Designing a minibinder against integration host factor subunit beta

The target was the beta subunit of integration host factor, a bacterial protein that bends DNA. The site was a broad, mostly hydrophobic surface where its helices met its strands, with charged residues around the rim.

Target sequence: MIKSELVDFVAAKNPYLHRRDAENAVDAVLDEITGALERGERVDIRSFGTFVVRHRPARSGRNPLNGNAVFIEEKWVPFFRAGKEIRDRLNTAEKSQGRGNL

The starting binder was a helical protein of 75 residues: MKSMIKQLTKIVILIEEFLSEIEEGKESKEEAYKQLIEMLKKLEKEVEDPDLKETIRQIIKTVQIMLEEVEKKKQ

Every structure and binding outcome described here came from computation, and none was measured experimentally. Each step applied mutations to the current lead, meaning the best design up to that point, and was compared with it.

The first step combined E17L, F18Y and K61E. On the binder's first helix, Glu17 lay against target Phe9 and Phe18 grazed the same ring, while Lys61, on the third helix, had no steady partner. Predicted binding was essentially unchanged, so the starting design stayed in place. Leu17 and Tyr18 met target Phe9 much as their predecessors had, Glu61 brushed target Leu90, and binder Ser20 gained a hydrogen bond to target Lys13, all without net benefit.

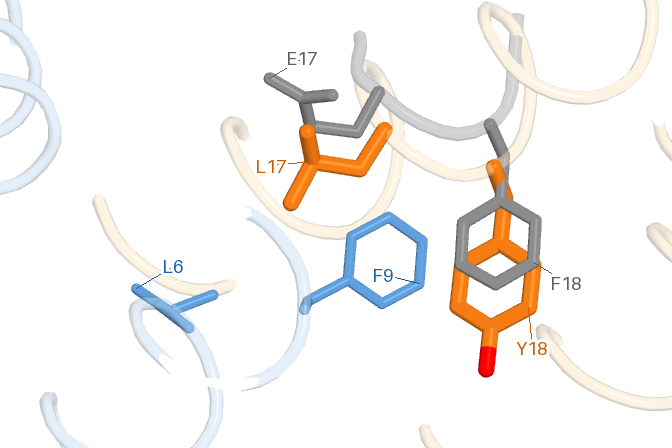
E17L and F18Y beside target Leu6 and Phe9, with old side chains in gray, new ones in orange and target residues in blue. Here and below, any dashes link polar atoms that lie close in one sampled model; the text goes by what most predictions agree on, which may be fewer bonds.

Step two, E17K, reversed the charge of the glutamate resting on target Phe9. The predicted effect was neutral. Lys17 reached target Leu6 as well as Phe9, and binder Leu43 picked up target Ile2. The contact here probably depended on the aliphatic stem that glutamate and lysine share.

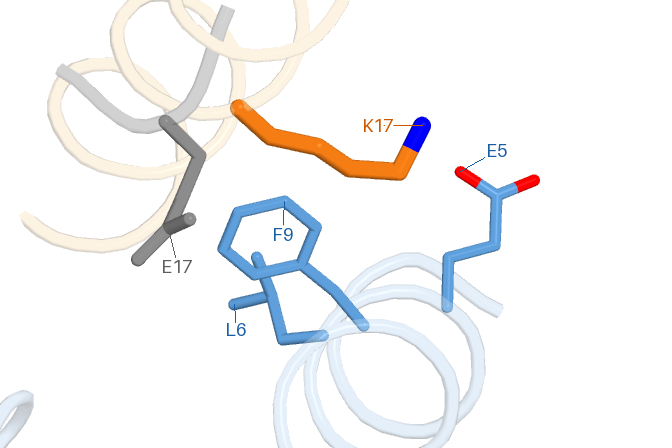
E17K with target Glu5, Leu6 and Phe9.

Step three brought K6A, L8R and K42R. Neither binder lysine held a steady contact, whereas Leu8, on the first helix, sat against target Leu37 and Phe51. Predicted binding was far weaker, and the binder could no longer be placed reliably on the target. Forcing a charged arginine into that hydrophobic patch was the likeliest cause, although L8R was never tried alone.

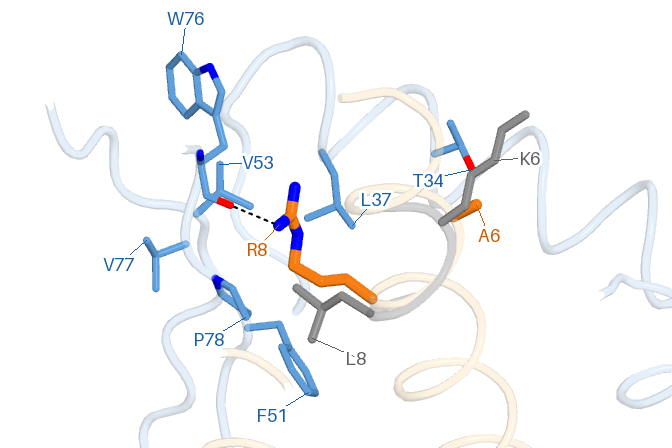
L8R and K6A, with target residues including Leu37, Phe51 and Val53.

In step four, L19I altered a first-helix leucine that touched target Phe48. Predicted affinity stayed about level. Ile19 only skimmed target Ile45 and Arg46, and binder Glu16 lost its contact with Ile45, which suggested that these particular contacts contributed little.

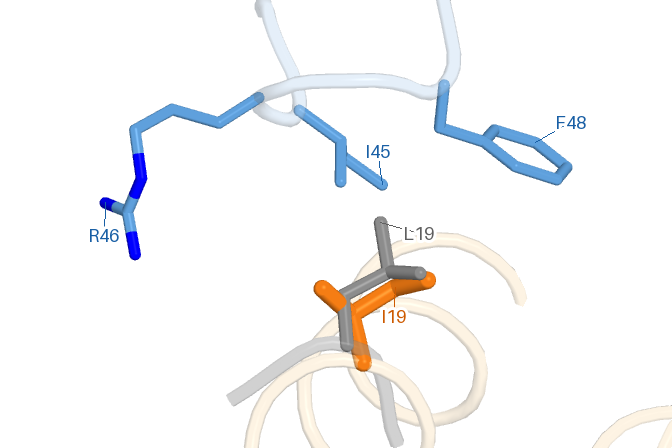
L19I with target Ile45, Arg46 and Phe48.

Step five was E23P, late in the first helix, where the glutamate had made glancing contact with target Arg46. Predicted binding hardly moved. Pro23 had no steady partner, while binder Ile65 gained a contact with target Ile86. Proline usually disrupts a helix, but may have been tolerated this near the end of one.

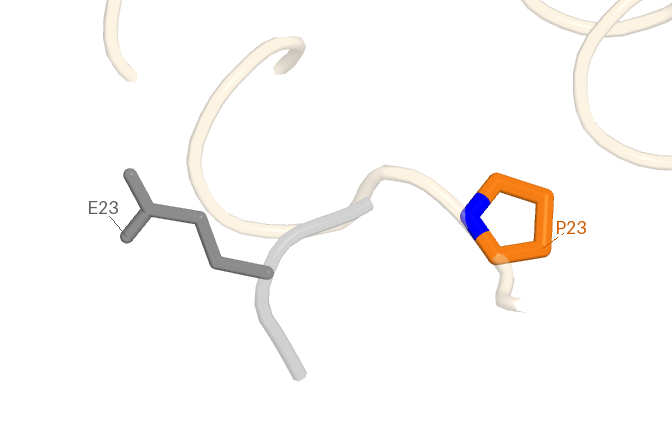
E23P, with the old binder laid onto the new pose and no target residue close enough to draw.

Step six made L52V, T55V and I59Y in the third helix. Binder Leu52 had leaned on target Pro78, Thr55 had hydrogen-bonded to that proline's backbone, and Ile59 had nestled among target Phe48, Phe51 and Phe80. The set was predicted to impair binding severely, and no trustworthy bound arrangement emerged. Valine lacks threonine's hydroxyl and leucine's reach, and tyrosine may have been too bulky or polar for the phenylalanine cluster. Any of these could have contributed.

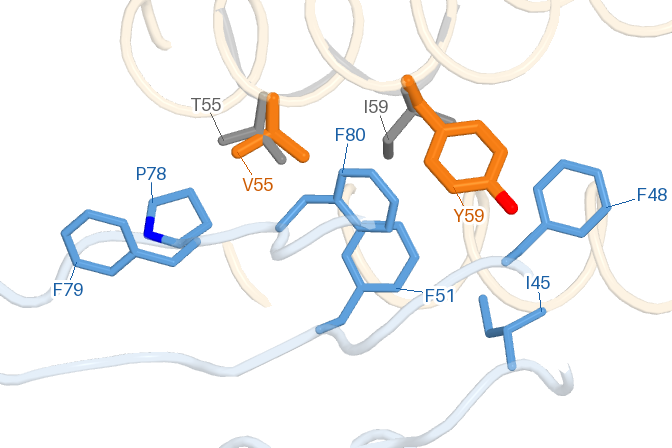
I59Y and T55V, with target residues including Phe48, Phe51, Pro78 and Phe80.

Step seven, I13L, concerned a first-helix isoleucine surrounded by target Leu6, Val29, Leu30 and Ile33. Predicted binding was about the same. Leu13 kept those neighbours, binder Glu17 added target Leu6, and binder Ser20 added target Phe9. This aliphatic patch apparently accepted either branching pattern.

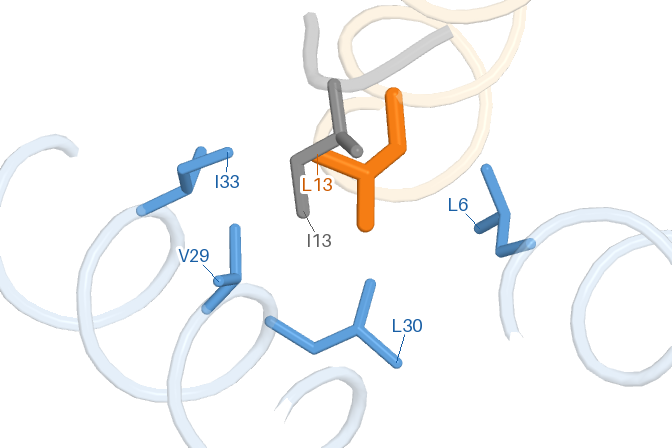
I13L among target Leu6, Val29, Leu30 and Ile33.

E16A, E17N and K61R came together in step eight. Binder Glu16 had rested on target Ile45 and Glu17 on target Phe9, while Lys61 had no lasting contact. There was no clear change in predicted affinity. The shorter Ala16 and Asn17 retained only faint contacts, and Arg61 just reached target Leu90 and Glu94, so neither glutamate seemed essential in the starting design.

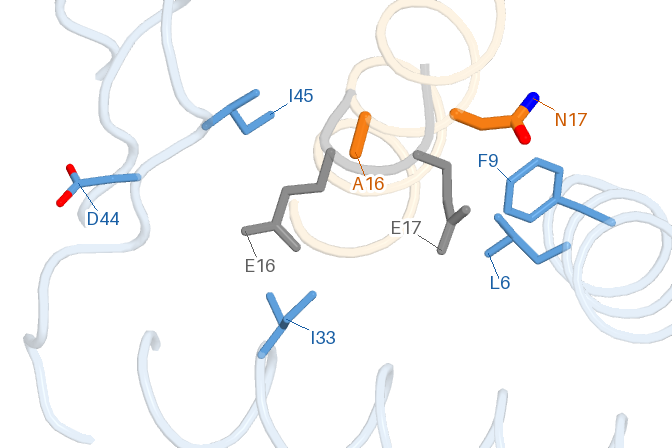
E17N and E16A, with target residues including Leu6, Phe9 and Ile45.

Step nine was T9A. This first-helix threonine had touched target Leu30 and Ile33 and formed a hydrogen bond with target Thr34. Predicted binding was stronger, and the variant became the current lead. Ala9 kept only the contact with target Ile33, so the gain did not come from added contacts. Alanine favors a helix more than threonine does, and its small size may have let the helix sit more comfortably against the target.

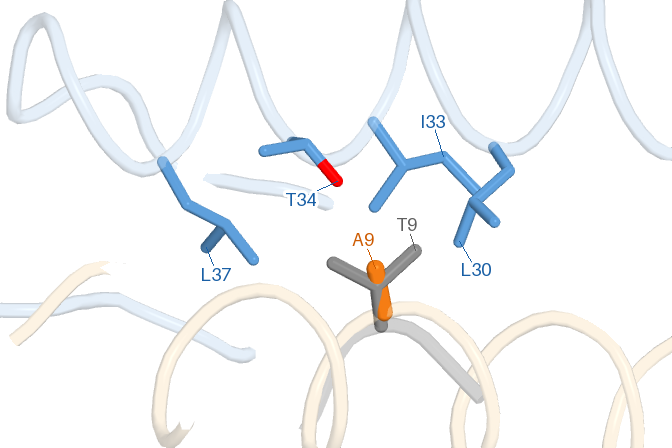
T9A with target Leu30, Ile33, Thr34 and Leu37.

With T9A carried forward, step ten introduced K72E at a third-helix lysine that had no stable contact. The predicted effect was negligible, and the mutation was not kept. Glu72 found no partner either. An acid might have been expected to pair with nearby target Arg89, but no such salt bridge appeared.

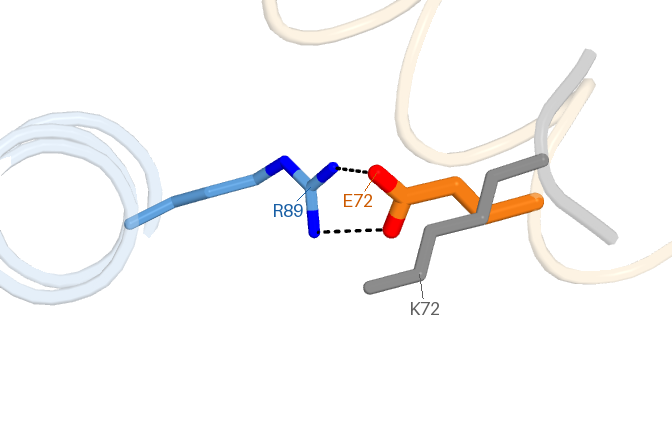
K72E with target Arg89.

Step eleven combined M1A, L43Q and I59M. The binder's Met1 had lain on target Trp76, its second-helix Leu43 on the target's own Met1, and its Ile59 among target Phe48, Phe51 and Phe80. Predicted binding improved, and all three mutations joined T9A in the current lead. Each new residue kept its predecessor's partners. Binder Thr55 gained target Phe80, while binder Ile15 lost target Phe51 and binder Asp49 lost its salt bridge to target Lys75. Flexible methionine often fits well between aromatic rings, making Met59 a plausible contributor, but its effect could not be separated from the other two.

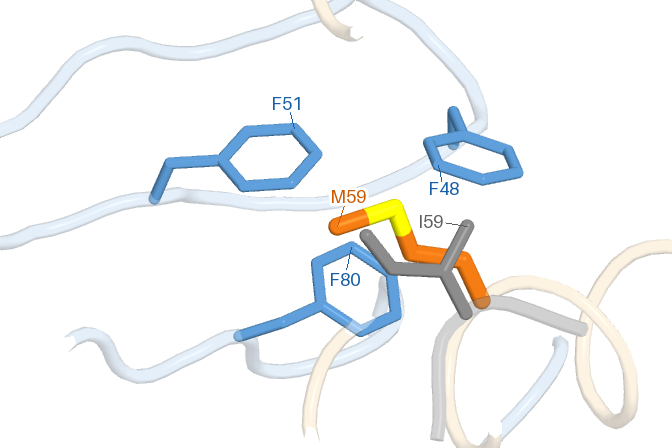
I59M among target Phe48, Phe51 and Phe80.

In step twelve, I65V shortened a third-helix side chain that met target Ile86, Arg89 and Leu90. Predicted binding was effectively unchanged, and the current lead kept isoleucine. Val65 reached the same residues, so the extra carbon appeared dispensable.

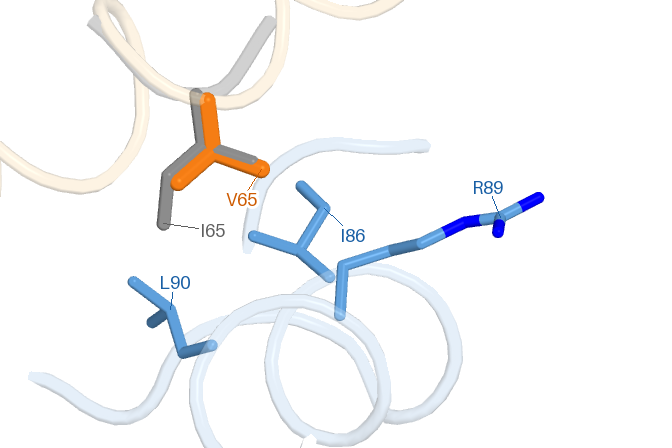
I65V with target Ile86, Arg89 and Leu90.

Step thirteen, K2H, replaced a lysine at the start of the first helix that lightly touched target Glu38. Predicted affinity was similar, and the mutation was left behind. His2 hydrogen-bonded to target Glu38 and binder Lys26 to the backbone of target Lys13. Binder Ile13 also regained target Ile33, while binder Leu19 lost target Phe48. Hydrogen bonds at the rim compete with water, which may be why they brought so little.

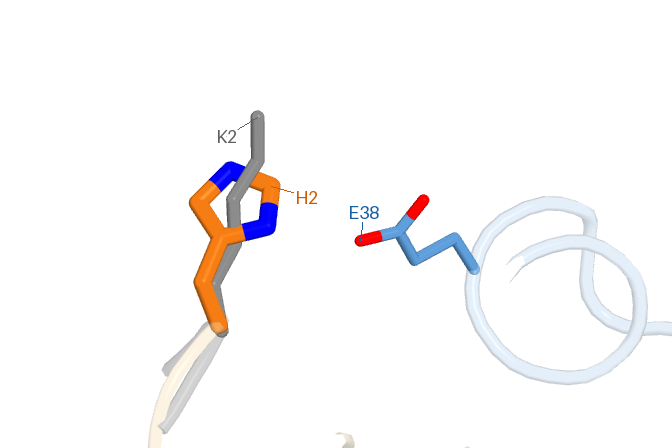
K2H with target Glu38.

Step fourteen made L14R, T55D and E69D. Binder Leu14 had contacted target Met1 and Phe9, Thr55 had bonded to the backbone of target Pro78 and touched Phe80, and Glu69 had lain along target Arg89 in a salt bridge. The predicted effect was negative. Arg14 exchanged target Phe9 for Leu6, Asp55 bonded instead to the backbone of target Phe79 and Phe80, and Asp69 kept the salt bridge without the packing. Elsewhere, binder Lys10 lost its hydrogen bond to the backbone of target Met1, and target Lys13 gained a salt bridge with binder Glu24 but also came near the like-charged binder Lys26. Placing charges at binder positions 14 and 55, beside hydrophobic groups, may have cost more than the new bonds returned, though neither was tested singly.

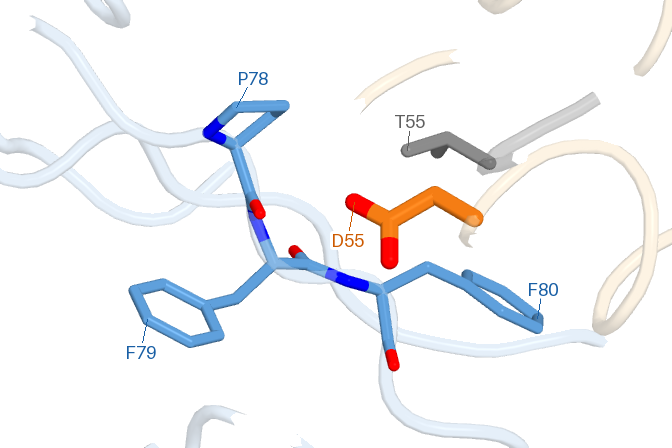
T55D with target Pro78, Phe79 and Phe80.

Step fifteen changed consecutive first-helix residues with L8V, A9R and K10R. Leu8 had contacted target Leu37 and Phe51, Ala9 had faced target Ile33, and Lys10 had stretched across target Leu6 and Leu30 while bonding to the backbone of target Met1. Predicted affinity was much lower. Val8 kept its partners and added target Val53, Arg9 touched target Leu30 and Ile33 and hydrogen-bonded to Thr34, and Arg10 held no steady contact. Despite some gains elsewhere, binder Met4, Ile5 and Val12 lost target Val53, Trp76 and Ile33, respectively. A bulky Arg9 could have nudged the helix out of its seat, but the other mutations may have shared the blame.

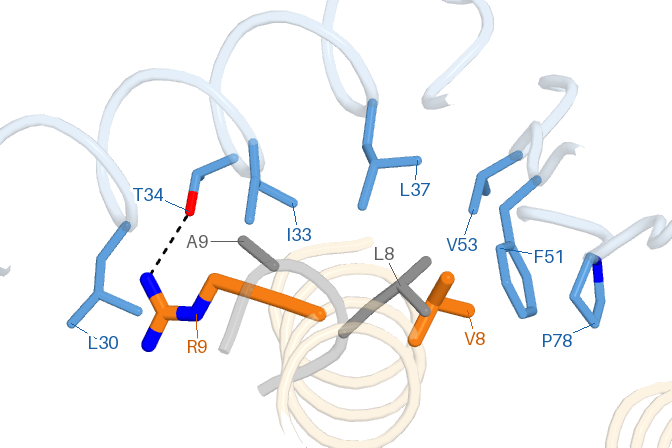
L8V and A9R, with target residues including Leu30, Ile33, Thr34, Leu37 and Phe51.

Step sixteen combined I5L, A9N and M59L. Binder Ile5 had spanned target Thr34, Leu37, Glu38, Val53 and Trp76, Ala9 had met target Ile33, and Met59 had occupied the target's phenylalanine cluster. Predicted binding was sharply reduced. Leu5 lost target Thr34 and Trp76, Asn9 hydrogen-bonded to Thr34, and Leu59 stayed among the phenylalanines. Binder Ile15 and Asp49 recovered their earlier contacts, but Lys10 came away from target Leu6 and Leu30, and Val12 again left target Ile33. No single mutation was isolated, yet threonine, arginine and asparagine at binder position 9 had all bonded to target Thr34, each in a design predicted to be weaker than its alanine-bearing comparator. Small size probably mattered more there than the bond.

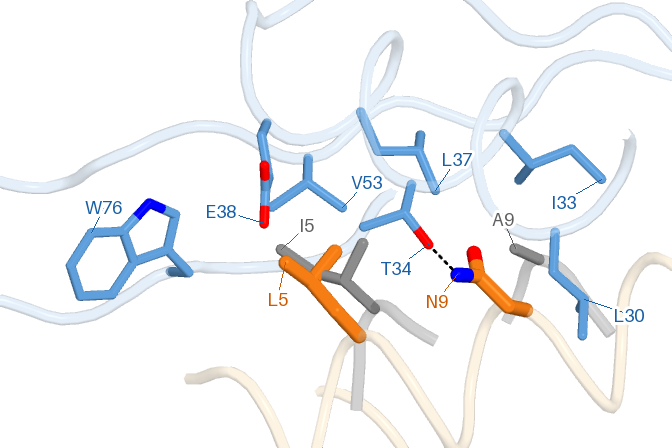
I5L and A9N, with target residues including Ile33, Thr34, Leu37 and Trp76.

Step seventeen was E17Y. In the current lead, Glu17 touched target Phe9 and Val10 and hydrogen-bonded to target Asn14. The mutation was predicted to impair binding. Tyr17 lay against target Phe9 and Lys13, giving up Val10 and the hydrogen bond, while binder Ile13 regained target Ile33. Leucine, lysine and asparagine had been tolerated here in the starting design, where glutamate lacked that bond. The position may therefore have had more to lose by now, or the ring may simply have been too large.

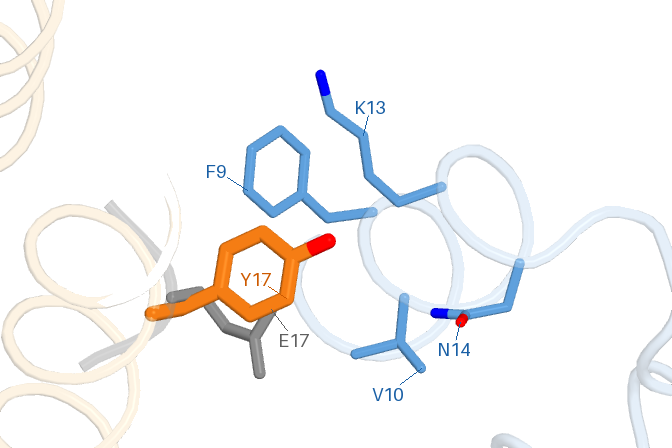
E17Y with target Phe9, Val10, Lys13 and Asn14.

The best design overall was the one from step eleven, carrying M1A, T9A, L43Q and I59M. Its predicted binding was far stronger than that of the starting design, and its interface was modelled with confidence.

Final sequence: AKSMIKQLAKIVILIEEFLSEIEEGKESKEEAYKQLIEMLKKQEKEVEDPDLKETIRQMIKTVQIMLEEVEKKKQ

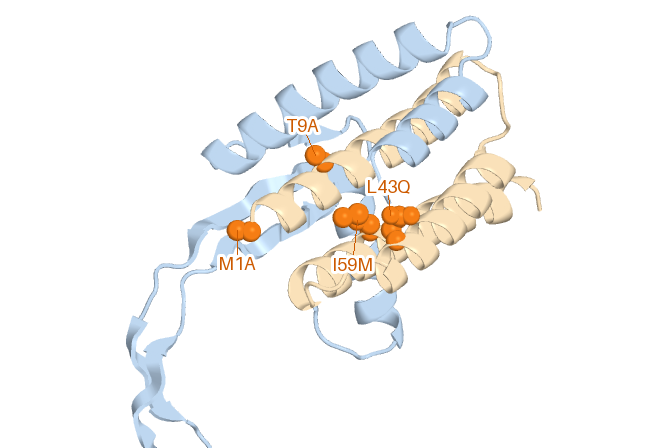
The whole final complex, with the target in pale blue, the binder in pale orange and the side chains that differ from the start as orange spheres.

Taken together, the predictions favored a binder that laid two largely hydrophobic helical faces on this target. On the first helix, Ile5, Leu8, Val12, Ile13 and Ile15 covered the surface around target Leu30, Ile33, Leu37, Ile45 and Phe51. A small alanine at binder position 9 was the only gain traced to a single mutation. On the third helix, Met59, Thr62, Val63 and Met66 met the target's phenylalanines, and position 65 accepted isoleucine or valine. Methionine at 59 was favored in the company of Ala1 and Gln43.

Around that core, the favored design kept polar links from binder Lys10 and Thr55 to the target backbone, from Glu17 to target Asn14, and from Glu21, Asp51 and Glu69 to target Lys13, Lys75 and Arg89, respectively. Extra hydrogen bonds at the rim offered little. The predictions argued against tyrosine at binder position 17 and, less certainly because the mutations came in groups, against charges at 8, 14 or 55, larger side chains at 9, and tyrosine at 59.